Interviewer: The target is the DNA repair protein RecO from unclassified Elusimicrobiota, possibly just one domain of it: MIFCDRGIVLWRRPLRENDRIVTVYTEERGKLEVNFKSVRLPKGKLKALSEPISFGDYRFFLKNGSNFPVCTGGKTLSVFPGIRRDMDRMVMALYCCEVVSRLTPAHSPSAEKYELLLGALRELDAGGLSRWMRYAFALRVMECAGFGLRHTASGLDAALWETLHAGAWAEVHALKGRPGDSDYLDNLLARFFEEQIGQRLKTEEFF

The starting nanobody, numbered sequentially along its chain: QVQLQESGGGLVQPGGSLRLSCAASGTIFFLFEMGWYRQAPGKERELVASINFFGTKTYAESVEGRFTISRDNVKNTLYLQMNSLKPEDTAMYYCRDEFDESWGQGTQVTVSS

Backbone model:
Amino acid sequence: MIFCDRGIVLWRRPLRENDRIVTVYTEERGKLEVNFKSVRLPKGKLKALSEPISFGDYRFFLKNGSNFPVCTGGKTLSVFPGIRRDMDRMVMALYCCEVVSRLTPAHSPSAEKYELLLGALRELDAGGLSRWMRYAFALRVMECAGFGLRHTASGLDAALWETLHAGAWAEVHALKGRPGDSDYLDNLLARFFEEQIGQRLKTEEFF
Amino acid sequence: QVQLQESGGGLVQPGGSLRLSCAASGTIFFLFEMGWYRQAPGKERELVASINFFGTKTYAESVEGRFTISRDNVKNTLYLQMNSLKPEDTAMYYCRDEFDESWGQGTQVTVSS
């Protein structure tokens, strides 16, 4: 079966000498594990399409009885050059990818979650970044995944809590908060991920 | 630019063990995605083991169960524990930063009586 979809590369791992298994979060088919042939060779045709934190149009082939589609081509739409030039933006982008990956079952599409990730990467690419962004992103993905806290009581100021859940990125970046608000949010998210996936997020240690 | 320096190679008897280290320096903040490769004389360089930024490990079939990759992001060091070494493991071993696509200079492992 041949199919096309837009997707965002979340991460990758090597497969044999010259190939990679690439986790692609697709708009219509959710999270896919995809074989990218010859991308570890210097001149492999699909190499750019397999780079982490890339957005593109992808063409896939799924052989009958196979668990892994093969990428047969595509077109890079963005590599987010603004993210790639700034380590703090790269770490935040990797955080966003980890959150989506850990809260997304394989083959489980969600237009809301997909657009949230793409929008966050575009915001980072444009230079928007704040300490509040990771809290807002995680809470919003939790909402998409059925773990929403938006309408529950919190220990935070009500306007701050609402902005984290639903504010535009410019509003999130303008948040001021109070002493202890970040510690509250860190503990909230750490408890959630320990309960849901049995561990803290790997990227958490870089914040 | 990331700079990689391997160490810990040497001569070892069949059935022995070695631990390779790869120290990273330069403009690196932590090891995102790393691999160990080896090249025997007259052969192409081949993947031995890898670890991605979430800690997922992958091994070549010929070394699975005998070799263990690990990393320490505080020390910016990648490790390869090699147990039950065989003569066919004789090769120059290289570490690679897969994200930056940088290579180390290599450390020789020789398994011989």
């Amino acid at each position: 079966m041949i199919f096309c979809d837009r997707g965002i590369v979340l991460w990758r791992r090597p497969l044999r000498e010259n190939d990679r298994i690439v986790t692609v979060y697709t708009e219509e088919r959710g999270k896919l594990e995809v074989n990218f042939k010859s991308v570890r060779l210097p001149k492999g045709k699909l190499k750019a399409l397999s780079e982490p934190i890339s957005f593109g149009d992808y063409r896939f082939f799924l052989k009958n009885g196979s668990n892994f589609p093969v990428c047969t081509g595509g077109k890079t739409l963005s590599v987010f050059p603004g993210i790639r030039r700034d380590m703090d933006r790269m770490v935040m982008a990797l955080y966003c990818c980890e959150v989506v990956s850990r809260l997304t079952p394989a083959h489980s599409p969600s237009a809301e979650k997909y657009e949230l990730l793409l929008g966050a990467l575009r915001e980072l690419d444009a230079g928007g970044l704040s300490r509040w962004m990771r809290y807002a992103f995680a809470l919003r993905v939790m909402e998409c995944a059925g773990f929403g806290l938006r309408h529950t009581a919190s220990g935070l100021d009500a306007a701050l809590w609402e902005t984290l859940h639903a504010g535009a990125w410019a509003e999130v970046h303008a948040l001021k908060g109070r002493p202890g608000d970040s510690d509250y949010l860190d503990n909230l998210l750490a408890r959630f991920f320990e309960e849901q996936i049995g561990q803290r997020l790997k990227t958490e240690e870089f914040f | 630019q990331v700079q990689l320096q391997e160490s810990g190679g040497g001569l070892v008897q069949p059935g022995g063990s070695l631990r390779l280290s790869c120290a990273a320096s330069g403009t690196i903040f932590f090891l995102f995605e790393m691999g160990w490769y080896r090249q025997a004389p007259g052969k192409e360089r081949e993947l031995v083991a890898s670890i991605n930024f979430f800690g997922t490990k992958t091994y070549a079939e010929s070394v699975e169960g005998r070799f263990t990759i690990s990393r320490d992001n505080v020390k910016n060091t990648l490790y390869l524990q090699m147990n039950s070494l065989k003569p066919e493991d004789t090769a120059m071993y290289y570490c690679r930063d897969e994200f930056d696509e940088s290579w180390g200079q290599g450390t020789q492992v020789t398994v011989s009586s």

Designer: Every structure and change in binding here is predicted, not measured.

Interviewer: The first trial is F30L, in the binder's CDR1. Would it hold the target more firmly?

Designer: No, about as firmly as before, by prediction, so the parent stays. Phe30 rests against the target's Phe206, whereas leucine finds no lasting partner. The binder's Asn52 gains contact with the target's Trp11.

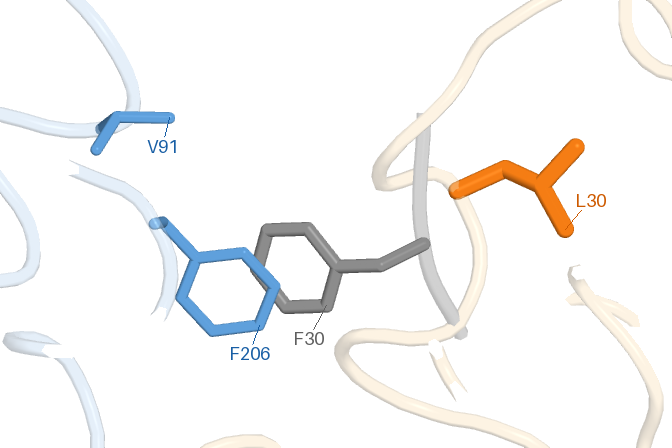
F30L beside the target's Val91 and Phe206, with the old side chain gray, the new one orange and target residues blue. Throughout, dashed lines are the polar contacts of just the one model drawn; some don't hold up in repeat predictions, and the text doesn't count them.

Interviewer: True or false: F30T makes it a weaker binder.

Designer: False; predicted binding barely shifts, and the parent stands. The small, polar threonine also loses the target's Phe206, suggesting that this aromatic pairing contributes little.

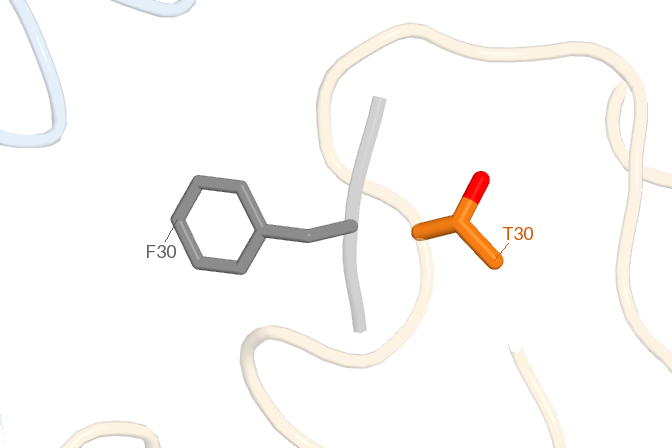
F30T, with the old binder laid onto the new pose and no target residue close enough to draw.

Interviewer: Weaker or stronger with F54G, in CDR2?

Designer: Weaker, as modelled, so it is dropped. Phe54 lies against the target's Trp11 and Glu98. Glycine leaves no reliable pose, probably because it removes the ring's packing surface and loosens the loop.

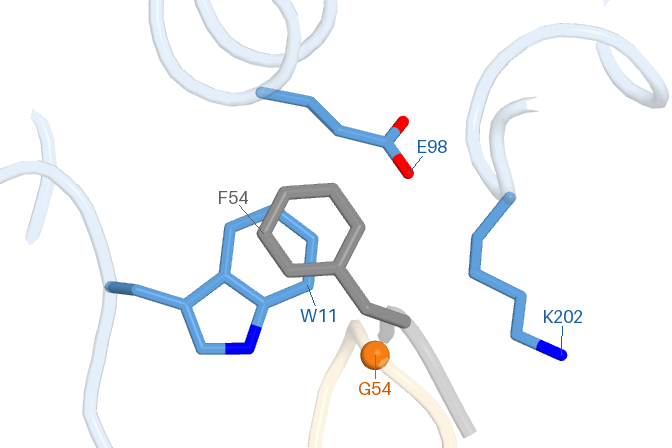
F54G with the target's Trp11, Glu98 and Lys202.

Interviewer: Does F30S hurt binding?

Designer: No, predicted binding is essentially unchanged, and we keep the parent. Serine has no consistent contact either, so the ring facing the target's Phe206 again looks dispensable.

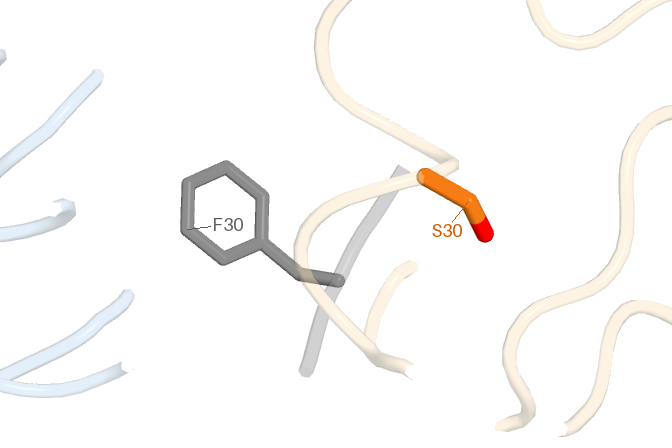
F30S, with the old binder laid onto the new pose and no target residue near enough to show.

Interviewer: Would F32V, in CDR1, tighten the grip?

Designer: No, the computed grip is about the same, and the parent remains. Phe32 only grazes the target's Leu94, and valine grazes its Pro52 instead. A smaller hydrophobic group seems adequate.

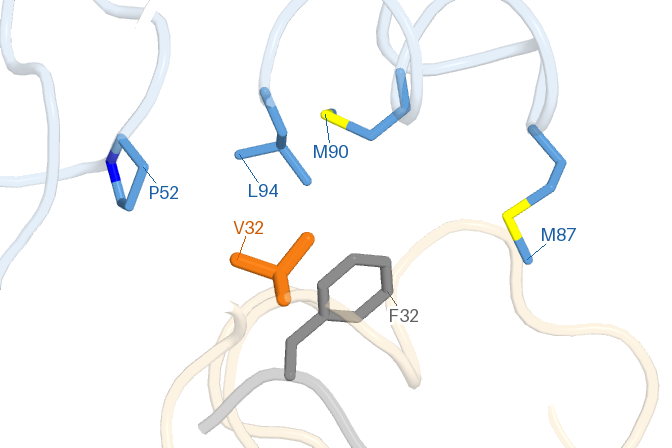
F32V with the target's Pro52, Met87, Met90 and Leu94.

Interviewer: True or false: F32Q weakens binding.

Designer: True, it is predicted to weaken, and we discard it. The light touch on the target's Leu94 gives way to an uncertain pose. Since valine is tolerated, the likely problem is a polar amide beside a greasy surface.

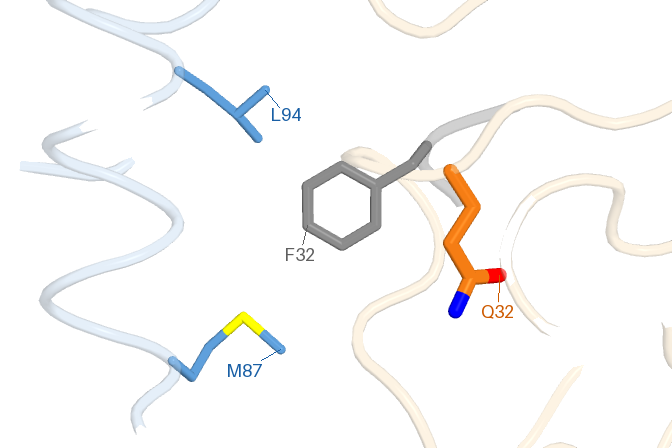
F32Q laid onto the parent's pose, near the target's Met87 and Leu94.

Interviewer: Weaker or stronger with S50M, in CDR2?

Designer: Neither, in the prediction, so the parent stays. Ser50 sits against the target's Pro14. With the longer methionine the pose is uncertain, so contacts cannot explain the unchanged result.

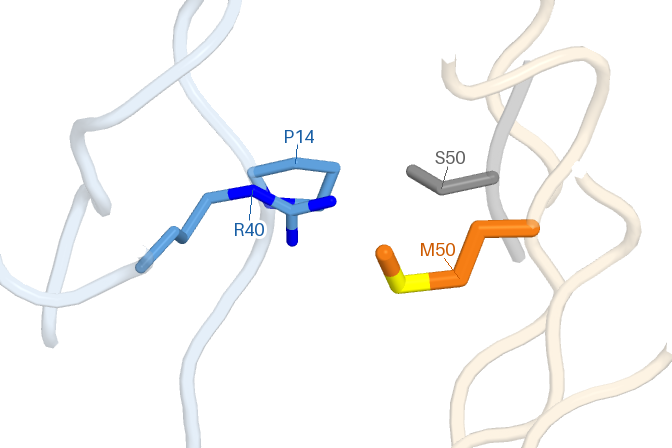
S50M with the target's Pro14 and Arg40.

Interviewer: Does F29W, in CDR1, hurt?

Designer: No, modelled binding hardly moves, and it isn't adopted. Phe29 leans on the target's Met87, while the larger tryptophan settles against nothing on the target. That contact appears expendable.

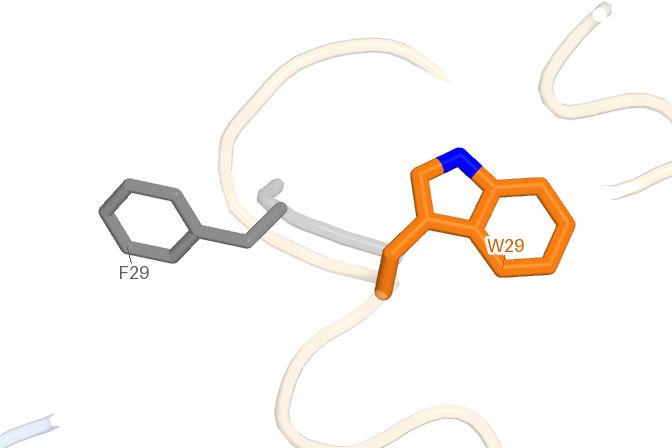
F29W, with the old binder laid onto the new pose and no target residue within drawing range.

Interviewer: With F54R, would the binder hold on more firmly?

Designer: No, less firmly, by prediction, so we keep Phe54. Arginine might seem a partner for the target's Glu98, but the packing there and on Trp11 gives way to an unreliable pose. Alongside glycine, this suggests a need for hydrophobic bulk.

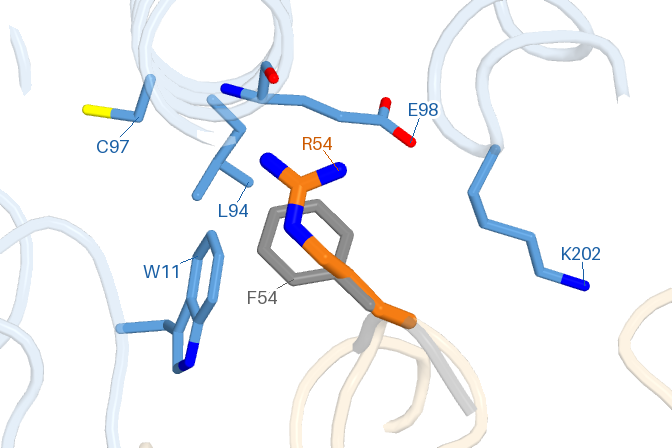
F54R laid onto the parent's pose, with the target's Trp11, Leu94, Cys97, Glu98 and Lys202.

Interviewer: True or false: F53N, in CDR2, makes a weaker binder.

Designer: True, computed binding falls, and it is set aside. Phe53 covers the target's Leu94, and with asparagine no dependable pose emerges. A polar amide is presumably poor cover for leucine.

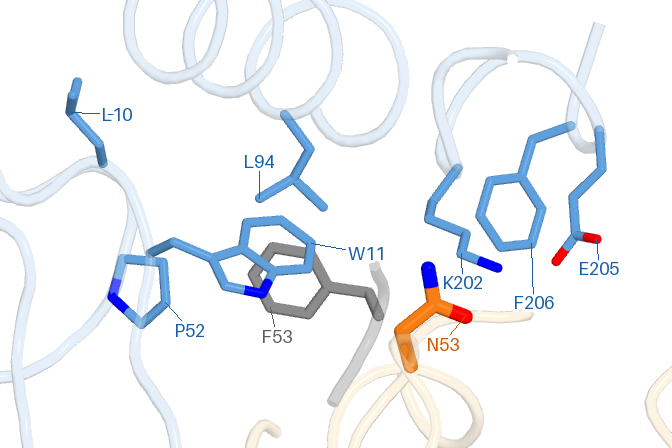
F53N among target residues including Trp11, Pro52, Leu94 and Phe206.

Interviewer: Weaker or stronger with F32N?

Designer: Weaker, as predicted here, leaving the parent in place. Where Phe32 brushes the target's Leu94, asparagine leaves the pose unresolved. Both amides lose ground and valine doesn't, so hydrophobicity probably matters more than size.

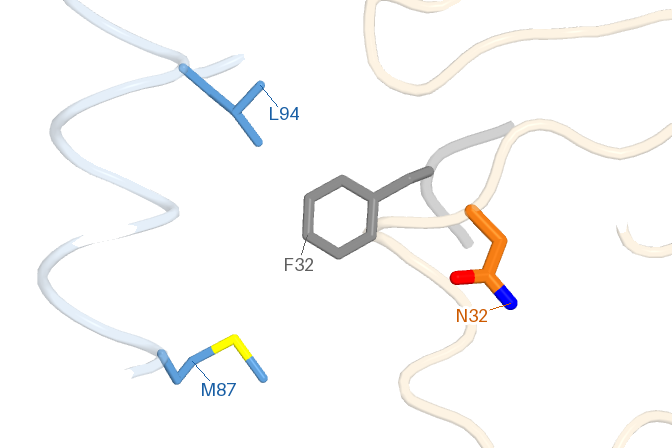
F32N with the target's Met87 and Leu94.

Interviewer: Does F29I hurt binding?

Designer: No, expected binding is much the same, and the parent stands. Isoleucine only skims the target's Met87, which Phe29 packs against. The binder's Glu46 also leaves the like-charged target Glu17, without evident net benefit.

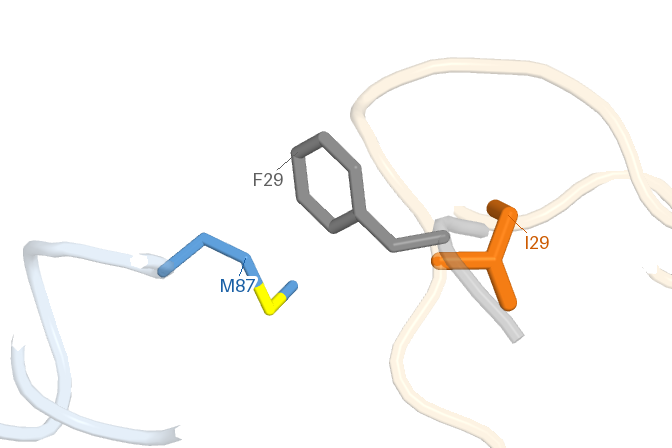
F29I with the target's Met87.

Interviewer: Would F30K give a firmer hold?

Designer: Yes, a firmer one is predicted, and this becomes the parent. Position 30 trades the target's Phe206 for Met87 and Val91. Lysine's long hydrocarbon stem may reach where leucine, threonine and serine don't, leaving its charge in water. The binder's Phe32 gains the target's Val91, and Phe54 gains its Cys97. That packing apparently outweighs a lost salt bridge between the binder's Glu98 and the target's Arg40.

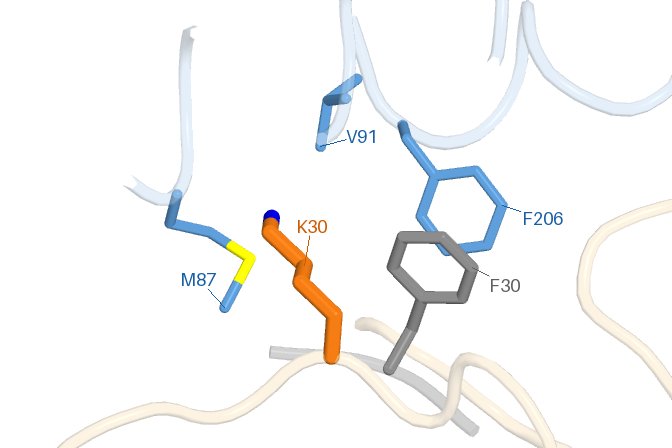
F30K with the target's Met87, Val91 and Phe206.

Interviewer: True or false: adding I28Y, in CDR1, weakens binding.

Designer: False, modelled binding strengthens, so Tyr28 joins Lys30 in the parent. Isoleucine and tyrosine both just graze the target's Met87. The binder's Phe53 shifts from the target's Thr203 and Phe206 to Pro52, but these contacts don't clearly explain the gain.

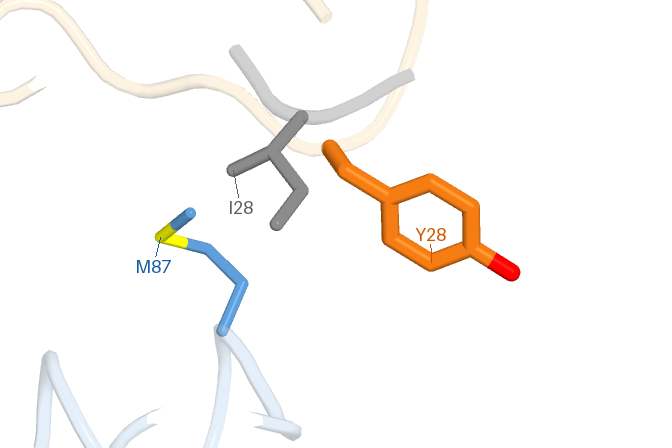
I28Y with the target's Met87.

Interviewer: Weaker or stronger with F99N, in CDR3?

Designer: Weaker, by prediction, so Phe99 stays. Its ring presses on the target's Met90, whereas asparagine merely brushes Arg12, Glu51 and Pro52. The binder's Lys30 loses the target's Met87 and Val91, Phe32 also loses Val91, and Glu46 nears the target's Glu17 again. Binder Tyr28 gains a hydrogen bond to target Arg84's backbone, and binder Glu98 a salt bridge to target Arg20, but these seemingly cannot replace the hydrophobic packing.

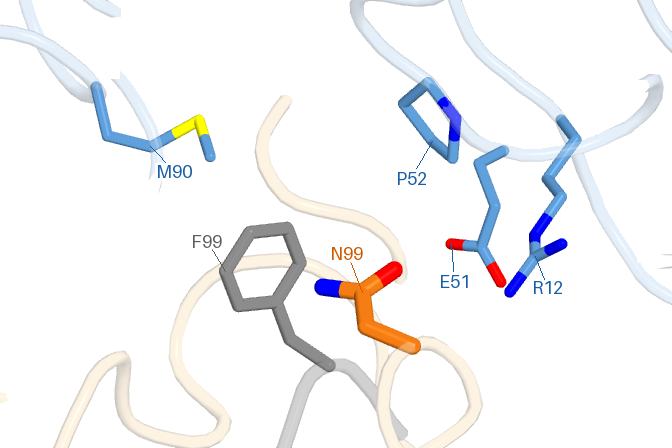
F99N with the target's Arg12, Glu51, Pro52 and Met90.

Interviewer: Does N52V, in CDR2, hurt?

Designer: Yes, predicted binding suffers greatly, and it is rejected. Asn52 hydrogen-bonds to the backbone of the target's Arg12, in a strand. Valine's side chain cannot do that, and no trustworthy pose remains. That bond probably helps position the loop.

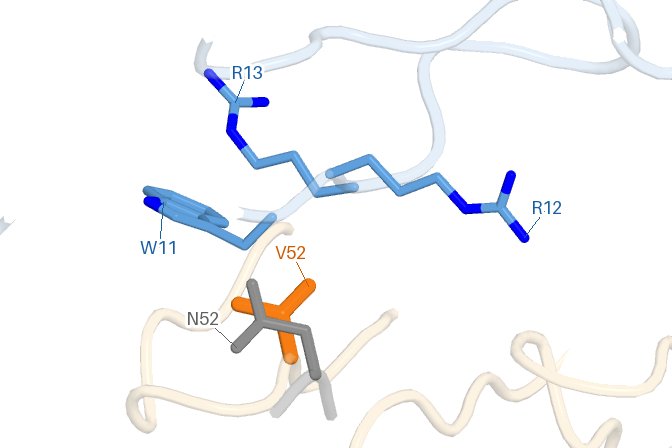
N52V with the target's Trp11, Arg12 and Arg13.

Interviewer: With F53V, would the binder hold more firmly?

Designer: Yes, more firmly, as computed, and it is carried forward. Valine keeps Phe53's contacts with the target's Trp11 and Leu94 and swaps Pro52 for Phe206, which the binder's Lys30 now reaches too. The gain comes although binder Arg71 loses its salt bridge to target Glu205 and binder Glu46 approaches target Glu17. A compact hydrophobic group may seat better while keeping the nonpolar character that asparagine lacks.

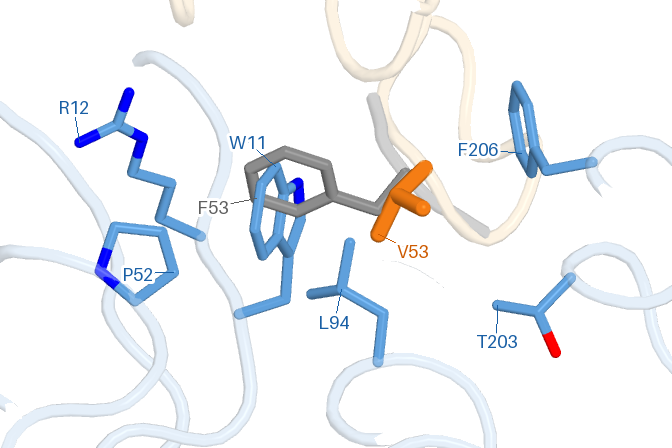
F53V among target residues including Trp11, Leu94 and Phe206.

Interviewer: Which design is best overall?

Designer: The one combining I28Y, F30K and F53V, with a confidently modelled interface and far better predicted binding than the start: QVQLQESGGGLVQPGGSLRLSCAASGTYFKLFEMGWYRQAPGKERELVASINVFGTKTYAESVEGRFTISRDNVKNTLYLQMNSLKPEDTAMYYCRDEFDESWGQGTQVTVSS

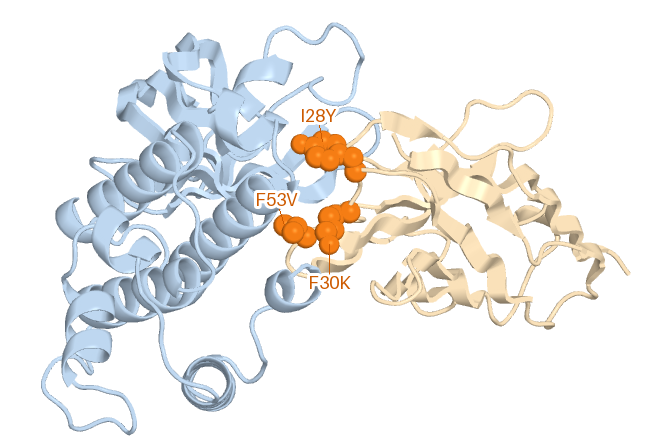
The final complex, with the target pale blue, the binder pale orange and side chains that differ from the start as orange spheres.

Interviewer: What does this target want from a binder?

Designer: The predictions favor hydrophobic cover for its Trp11 and the helical surface of Met87, Met90, Val91, Leu94 and Phe206. On the binder, that means phenylalanine at 54 and 99, a compact valine at 53, a nonpolar side chain at 32 and lysine's long reach at 30. Tyrosine is favored at 28 for unclear reasons, while 29 tolerates other hydrophobic residues.

They also favor keeping Asn52 for its bond to the target's Arg12 backbone. The final model has salt bridges from binder Glu33 to target Arg12 and binder Glu101 to target Lys47, though no trial tests those. The changes to avoid are polar amides at 32, 53 or 99, glycine or arginine at 54, and loss of the hydrogen-bonding side chain at 52.